Minibinder substitutions against a PadR-domain protein from Erythrobacter sp. YT30

The binder covered a surface of helices, short strands and loops, rich in tyrosine and basic side chains, on the transcription regulator PadR N-terminal domain-containing protein from Erythrobacter sp. YT30. The starting design had 67 residues in three helices, and its first helix made most of the contacts. All structures and outcomes here came from computed predictions, and none was measured.

Target sequence: MRKGVVELCVLALLDDGPAYGYQIAQRLALHPSLSMKESTLYLLLARLQKEGLVAVEMRASERGPKRRYFSLNADGRARLKGMASFWGEMREDVGAVIGGETS

Starting binder: MSEVEQVAYDYFDAAYDRAEEKGGSLELIKRRSAEAQAELIKEMPEDRDEIREVFSEALAEVAKSFQ

Backbone model:
């Protein structure tokens, strides 16, 4: 359950613009229920790239290592849209079950 | 790049950023890098040689900018 939600959130963060892994980790950490080990996050990002949902661009820096910037491509945006729609449905359904009423 | 290399590279990059936020001296970068490497090896012990190699190469690259 958490894996699907975290993937949705990572895709949503990348929809705001390109980001490198540490930036994504910091943004997730602002939401304690979404925080995860950095190794798990970076493995997720590597897998999203392998699936063709995320592009990686190496950007030069003056002193630091070249940075791996992640960005959504068209397939990634389509995945995000579908996941976000399903999340909306699931959130309402779960709420109805645990709250005992539909609104 | 293999999944292990990608994870290790991103781990090093995060350690570099944490060091740079605190002044970015080469000594601090080396220390943060060693801590990150140890942490990742602890999580992925079967990949330790590849992790060490990635960290070594990345640190050497960064060290060039300090002379």
């Amino acid at each position: 359950m958490r894996k699907g939600v975290v993937e949705l959130c990572v895709l949503a963060l990348l929809d705001d613009g390109p980001a490198y892994g540490y930036q994504i980790a910091q943004r997730l950490a602002l939401h304690p229920s979404l925080s995860m080990k950095e190794s798990t996050l970076y493995l997720l990002l590597a897998r999203l790239q392998k699936e063709g949902l995320v592009a990686v661009e190496m950007r030069a820096s003056e002193r630091g290592p070249k940075r791996r910037y992640f960005s959504l491509n068209a397939d990634g945006r389509a995945r995000l849209k579908g996941m976000a729609s399903f999340w909306g449905e699931m959130r309402e359904d779960v709420g109805a079950v645990i709250g005992g009423e539909t609104s | 790049m293999s999944e292990v290399e990608q994870v290790a590279y991103d781990y090093f990059d995060a350690a570099y950023d944490r060091a740079e936020e605190k002044g970015g001296s080469l000594e601090l970068i080396k220390r943060r890098s060693a801590e990150a490497q140890a942490e990742l090896i602890k999580e992925m012990p079967e990949d330790r040689d590849e992790i060490r190699e990635v960290f070594s190469e990345a640190l050497a690259e960064v060290a060039k900018s300090f002379q």

Each step made substitutions in the parent sequence, meaning the best binder up to that point, and was compared with it.

Step 1. Y11L with V62F was predicted to be damaging, and the parent sequence was kept. In the first helix, leucine touched the same target residues as tyrosine had: E38, S39 and Y42. In the third helix, F62 lay against target G64 instead of P65, while binder S65 and F66 lost contact with target R63. Either the missing ring at 11 or the added bulk at 62 could have been responsible.

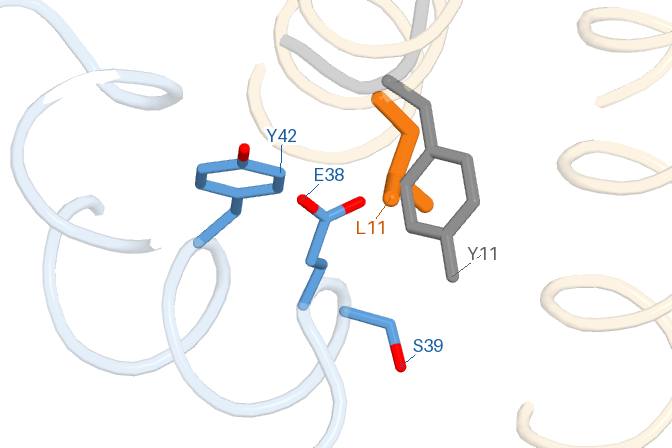
Y11L beside target E38, S39 and Y42, with the old side chain gray, the new one orange and target residues blue. Each close-up shows one of several predicted models, with close polar atoms joined by dashes; the description keeps to bonds found in a majority of the models.

Step 2. Q6A was predicted to be tolerated, with no gain, so it was not kept. Glutamine had rested against target A46 and R68 and hydrogen-bonded to R68, whereas alanine only grazed them. That bond appeared dispensable, perhaps because binder D10 also held R68.

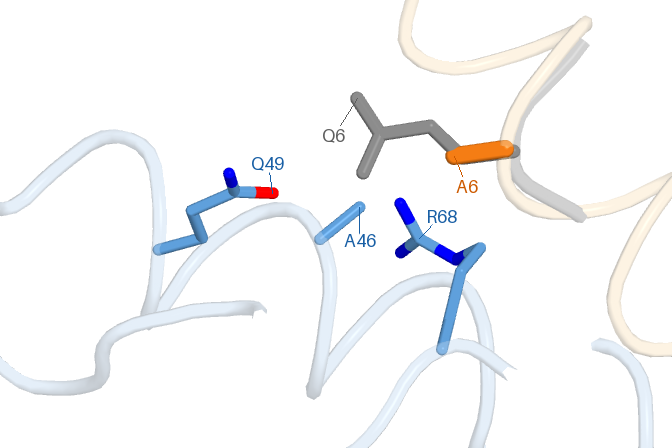
Q6A with target A46, Q49 and R68.

Step 3. With V7L and Y9F, the design was far less likely to bind, by the model, and was dropped. Binder V7 had sat against target Y42 and L43. Binder Y9 had touched target M58, K66 and R68 and hydrogen-bonded to the K66 backbone. The variant could not be placed reliably, so crowding by leucine and loss of the tyrosine hydroxyl both remained possible causes.

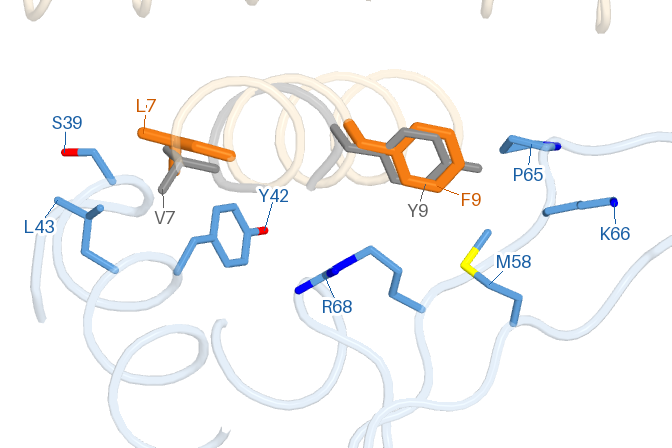
V7L and Y9F among target Y42, L43, M58, K66 and R68.

Step 4. E46D left the predicted likelihood of binding about the same and was not adopted. Neither acid made a lasting target contact from this binder loop.

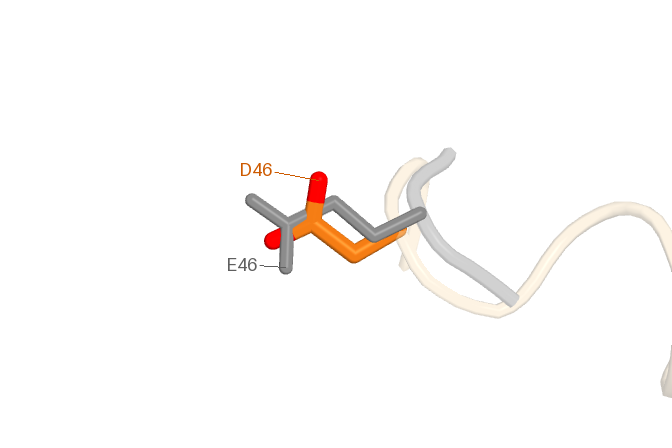
E46D, with no target residue near enough to draw.

Step 5. The pair E3Q and E21M was predicted to be tolerated, and the parent sequence stood. Glutamine kept the glutamate's contact with target L43 and also reached A46. Binder E21 had only brushed target Y22 and Q26, and methionine found no consistent partner. Neither charge seemed essential in this design.

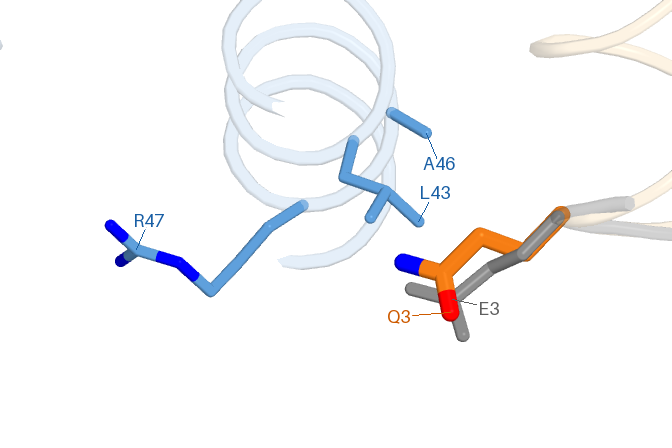
E3Q near target L43, A46 and R47.

Step 6. L40W with E43F was predicted to be severely damaging and was discarded. In the second helix, binder L40 had just reached target S39, while E43 had touched target K37 and hydrogen-bonded to S39. The variant had no dependable binding position. Two large rings may have crowded this polar edge or disturbed the binder's fold.

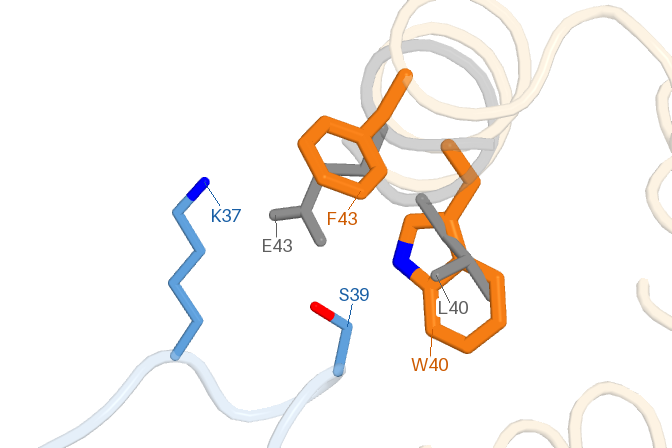
L40W and E43F, overlaid on the earlier design's pose, near target K37 and S39.

Step 7. Y9S made the design more likely to bind, by the model, and gave a new parent sequence. Serine gave up the tyrosine's contacts with target M58 and K66 and only skimmed R68. Meanwhile, the backbone of binder Q6 hydrogen-bonded to R68, binder D13 settled against target R67, and binder Y16 reached target R63. The smaller residue may have let the helix reseat, although other contacts were lost too and the gain was not clearly explained.

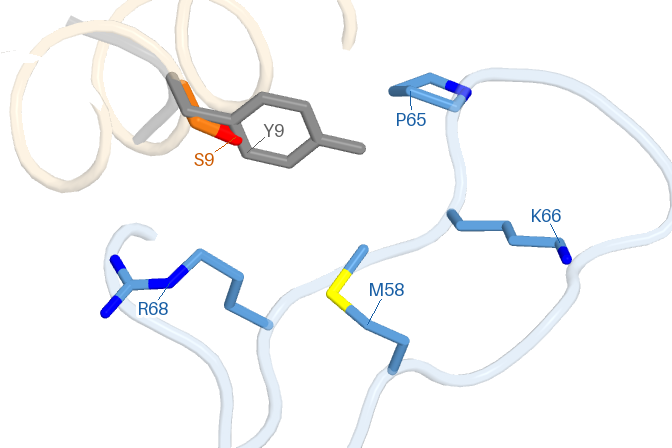
Y9S facing target M58, P65, K66 and R68.

Step 8. S9R with Y16L was predicted to be damaging and was not kept. Arginine restored a hydrogen bond to the target K66 backbone and lay along R68, but brought positive charge to an already basic patch. Binder Y16 had covered target R63, G64 and P65 and hydrogen-bonded to the G64 backbone; leucine touched only P65 and R67. Charge repulsion, loss of the ring, or both may have mattered.

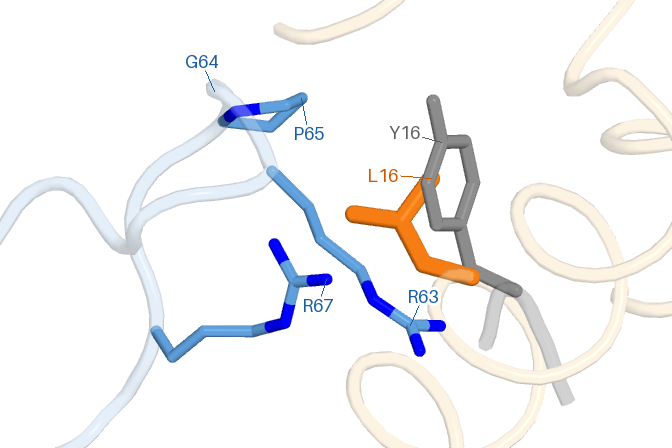
Y16L beside target R63, G64, P65 and R67.

Step 9. S9Y with D17N was predicted to be advantageous, and both entered the parent sequence. Tyrosine recovered its original contacts. At binder position 17, asparagine stayed against target Y22, lost the contacts with Y20, and replaced the salt bridge to R67 with a hydrogen bond. This design differed from the start only by D17N, so that substitution accounted for the net gain. A neutral amide may have suited a site partly enclosed by tyrosines better than a charge did.

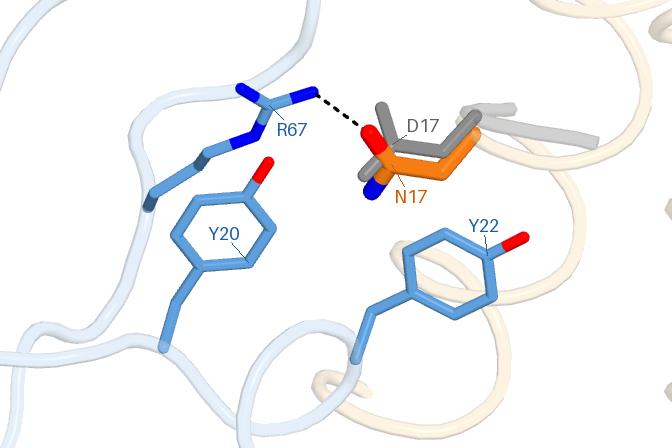
D17N among target Y20, Y22 and R67.

Step 10. By the model, Y11F with Y16F was more likely to bind, and both were carried forward. F11 still met target E38, S39 and Y42. F16 lost the hydrogen bond to G64 and moved from G64 and P65 to target R63, which also gained a salt bridge from binder E20 and a hydrogen bond from the binder G24 backbone. Binder N17 lost its bond to target R67 and lay against Y20. Closer engagement of R63 may have helped, but neither substitution was tested alone.

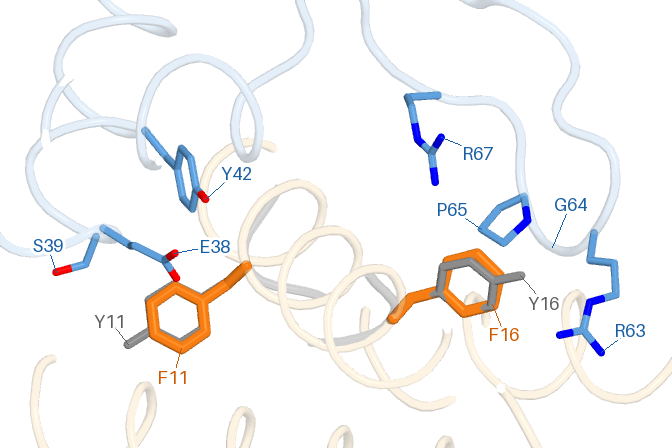
Y11F and Y16F with target E38, S39, Y42, R63, G64 and P65.

Step 11. S2T was predicted to be tolerated but brought no benefit, and serine stayed. Neither residue, at the binder's N-terminal end, held a contact with the target.

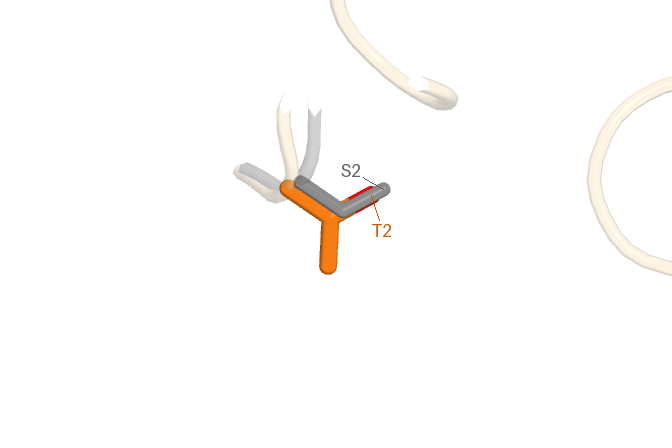
S2T, with no target residue close enough to show.

Step 12. E20D with K22A made the design neither more nor less likely to bind, by the model, and was set aside. The shorter aspartate lost the salt bridge to target R63, while binder position 22 stayed clear of the target throughout. Binder F16 picked up contacts with target G64 and P65, which may have compensated.

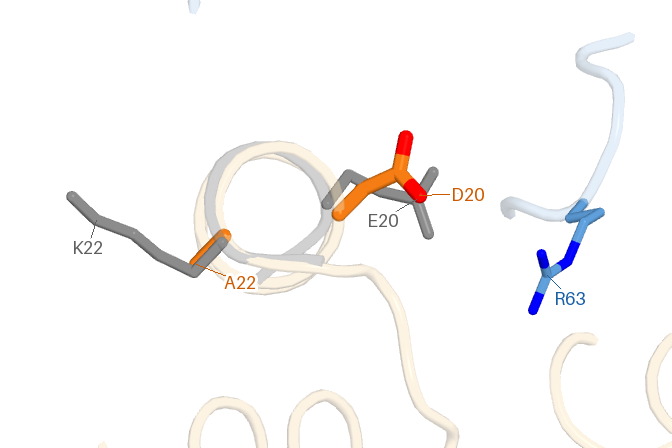
E20D and K22A, shown with target R63.

Step 13. N17S was predicted to be tolerated, and the parent sequence kept asparagine. Serine remained against target Y22 and hydrogen-bonded to R67 instead of Y20, while binder E20 formed a salt bridge with R67. The site appeared to accept either small, neutral polar residue.

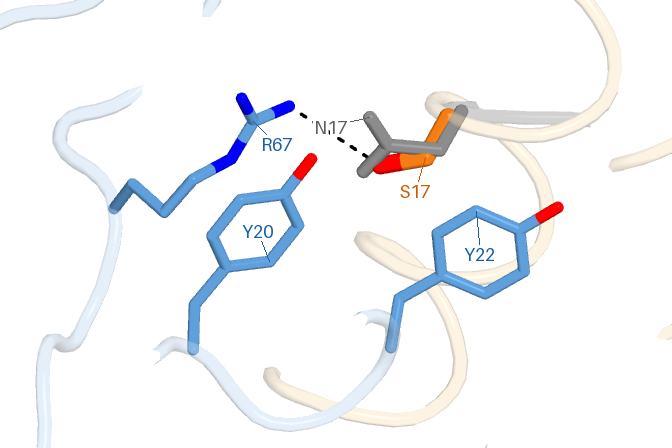
N17S among target Y20, Y22 and R67.

Step 14. D13S with E61R left the design about as likely to bind, by the model, and neither was kept. Serine lost the aspartate's salt bridge and scarcely reached target R67. In the third helix, arginine lost the glutamate's contact with target P65. New contacts elsewhere, including binder F16 with target G64, came alongside losses at binder F11 and N17.

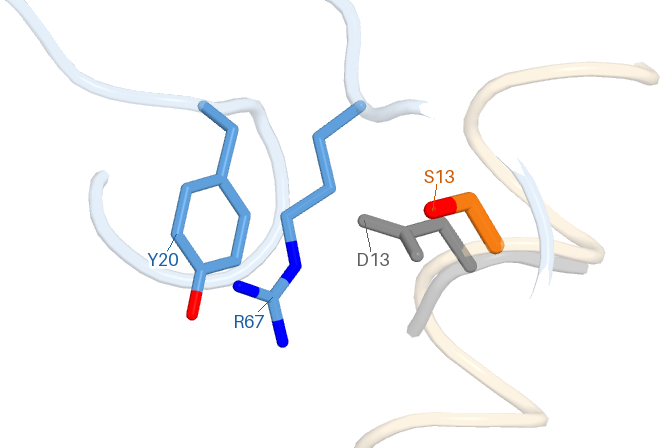
D13S near target Y20 and R67.

Step 15. D13S alone was predicted to be damaging, so aspartate was retained. Serine lost both the close contact and the salt bridge with target R67 and only brushed P65. A new hydrogen bond from binder N17 to R67 apparently did not replace the charge pair. E61R may therefore have offset this cost in step 14, though the contacts did not show how.

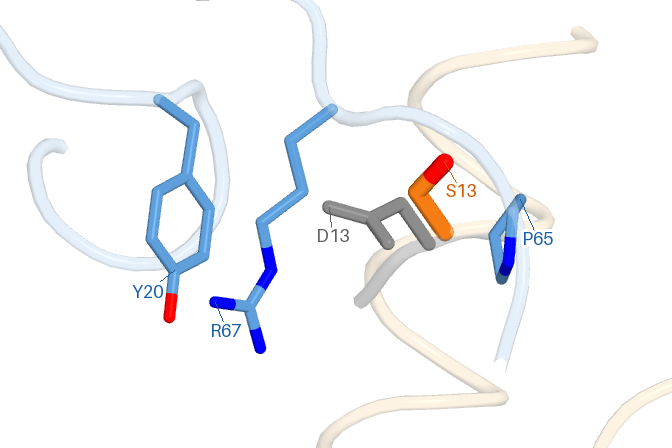
D13S with target Y20, P65 and R67.

Step 16. With E21F and A58H, the design was less likely to bind, by the model, and the parent sequence stood. Binder E21 had by now come to rest against target Y22 and hydrogen-bonded to it, whereas phenylalanine made no persistent contact. In the third helix, histidine pressed against target P65, which alanine had only grazed. The lost bond or crowding at P65 could each explain the result.

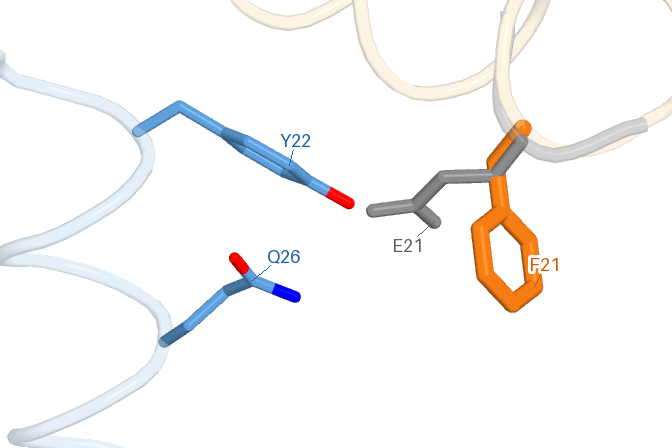
E21F near target Y22 and Q26.

The best design was that of step 10, which carried Y11F, Y16F and D17N. It was far more likely to bind than the starting design, by the model, and its interface was predicted with confidence.

Final binder: MSEVEQVAYDFFDAAFNRAEEKGGSLELIKRRSAEAQAELIKEMPEDRDEIREVFSEALAEVAKSFQ

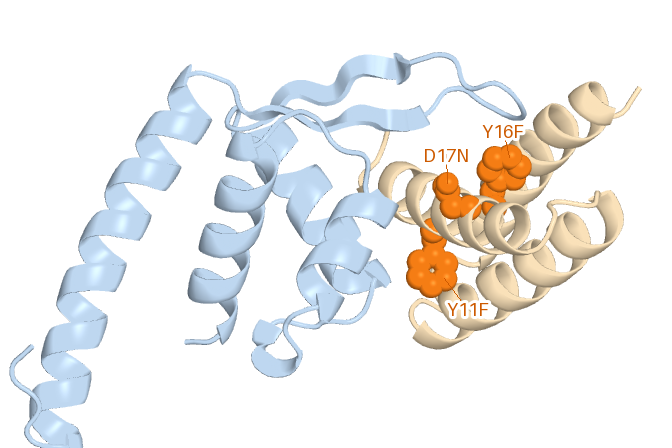
The final complex, with the target pale blue, the binder pale orange and side chains that differ from the start as orange spheres.

The predictions favored an interface carried by the binder's first helix, with acids at 10 and 13 facing target R68 and R67; of these, only D13 was tested. At 17, beside target Y20 and Y22, they favored a small neutral polar residue, asparagine or serine. Phenylalanines at 11 and 16, introduced together, suited target Y42 and R63. Valine at 7 met target Y42 and L43 in the best design. Position 9 accepted tyrosine or serine, so its hydrogen bond to the target K66 backbone appeared optional, as did the side-chain bond from binder Q6.

The predictions argued most strongly against V7L with Y9F and against large aromatics at both 40 and 43. They also disfavored removing the acid at 13 on its own. Leucine at 11 or 16, arginine at 9, and added bulk at 21, 58 or 62 all appeared in poorer designs, but only in pairs, so their individual costs remained uncertain.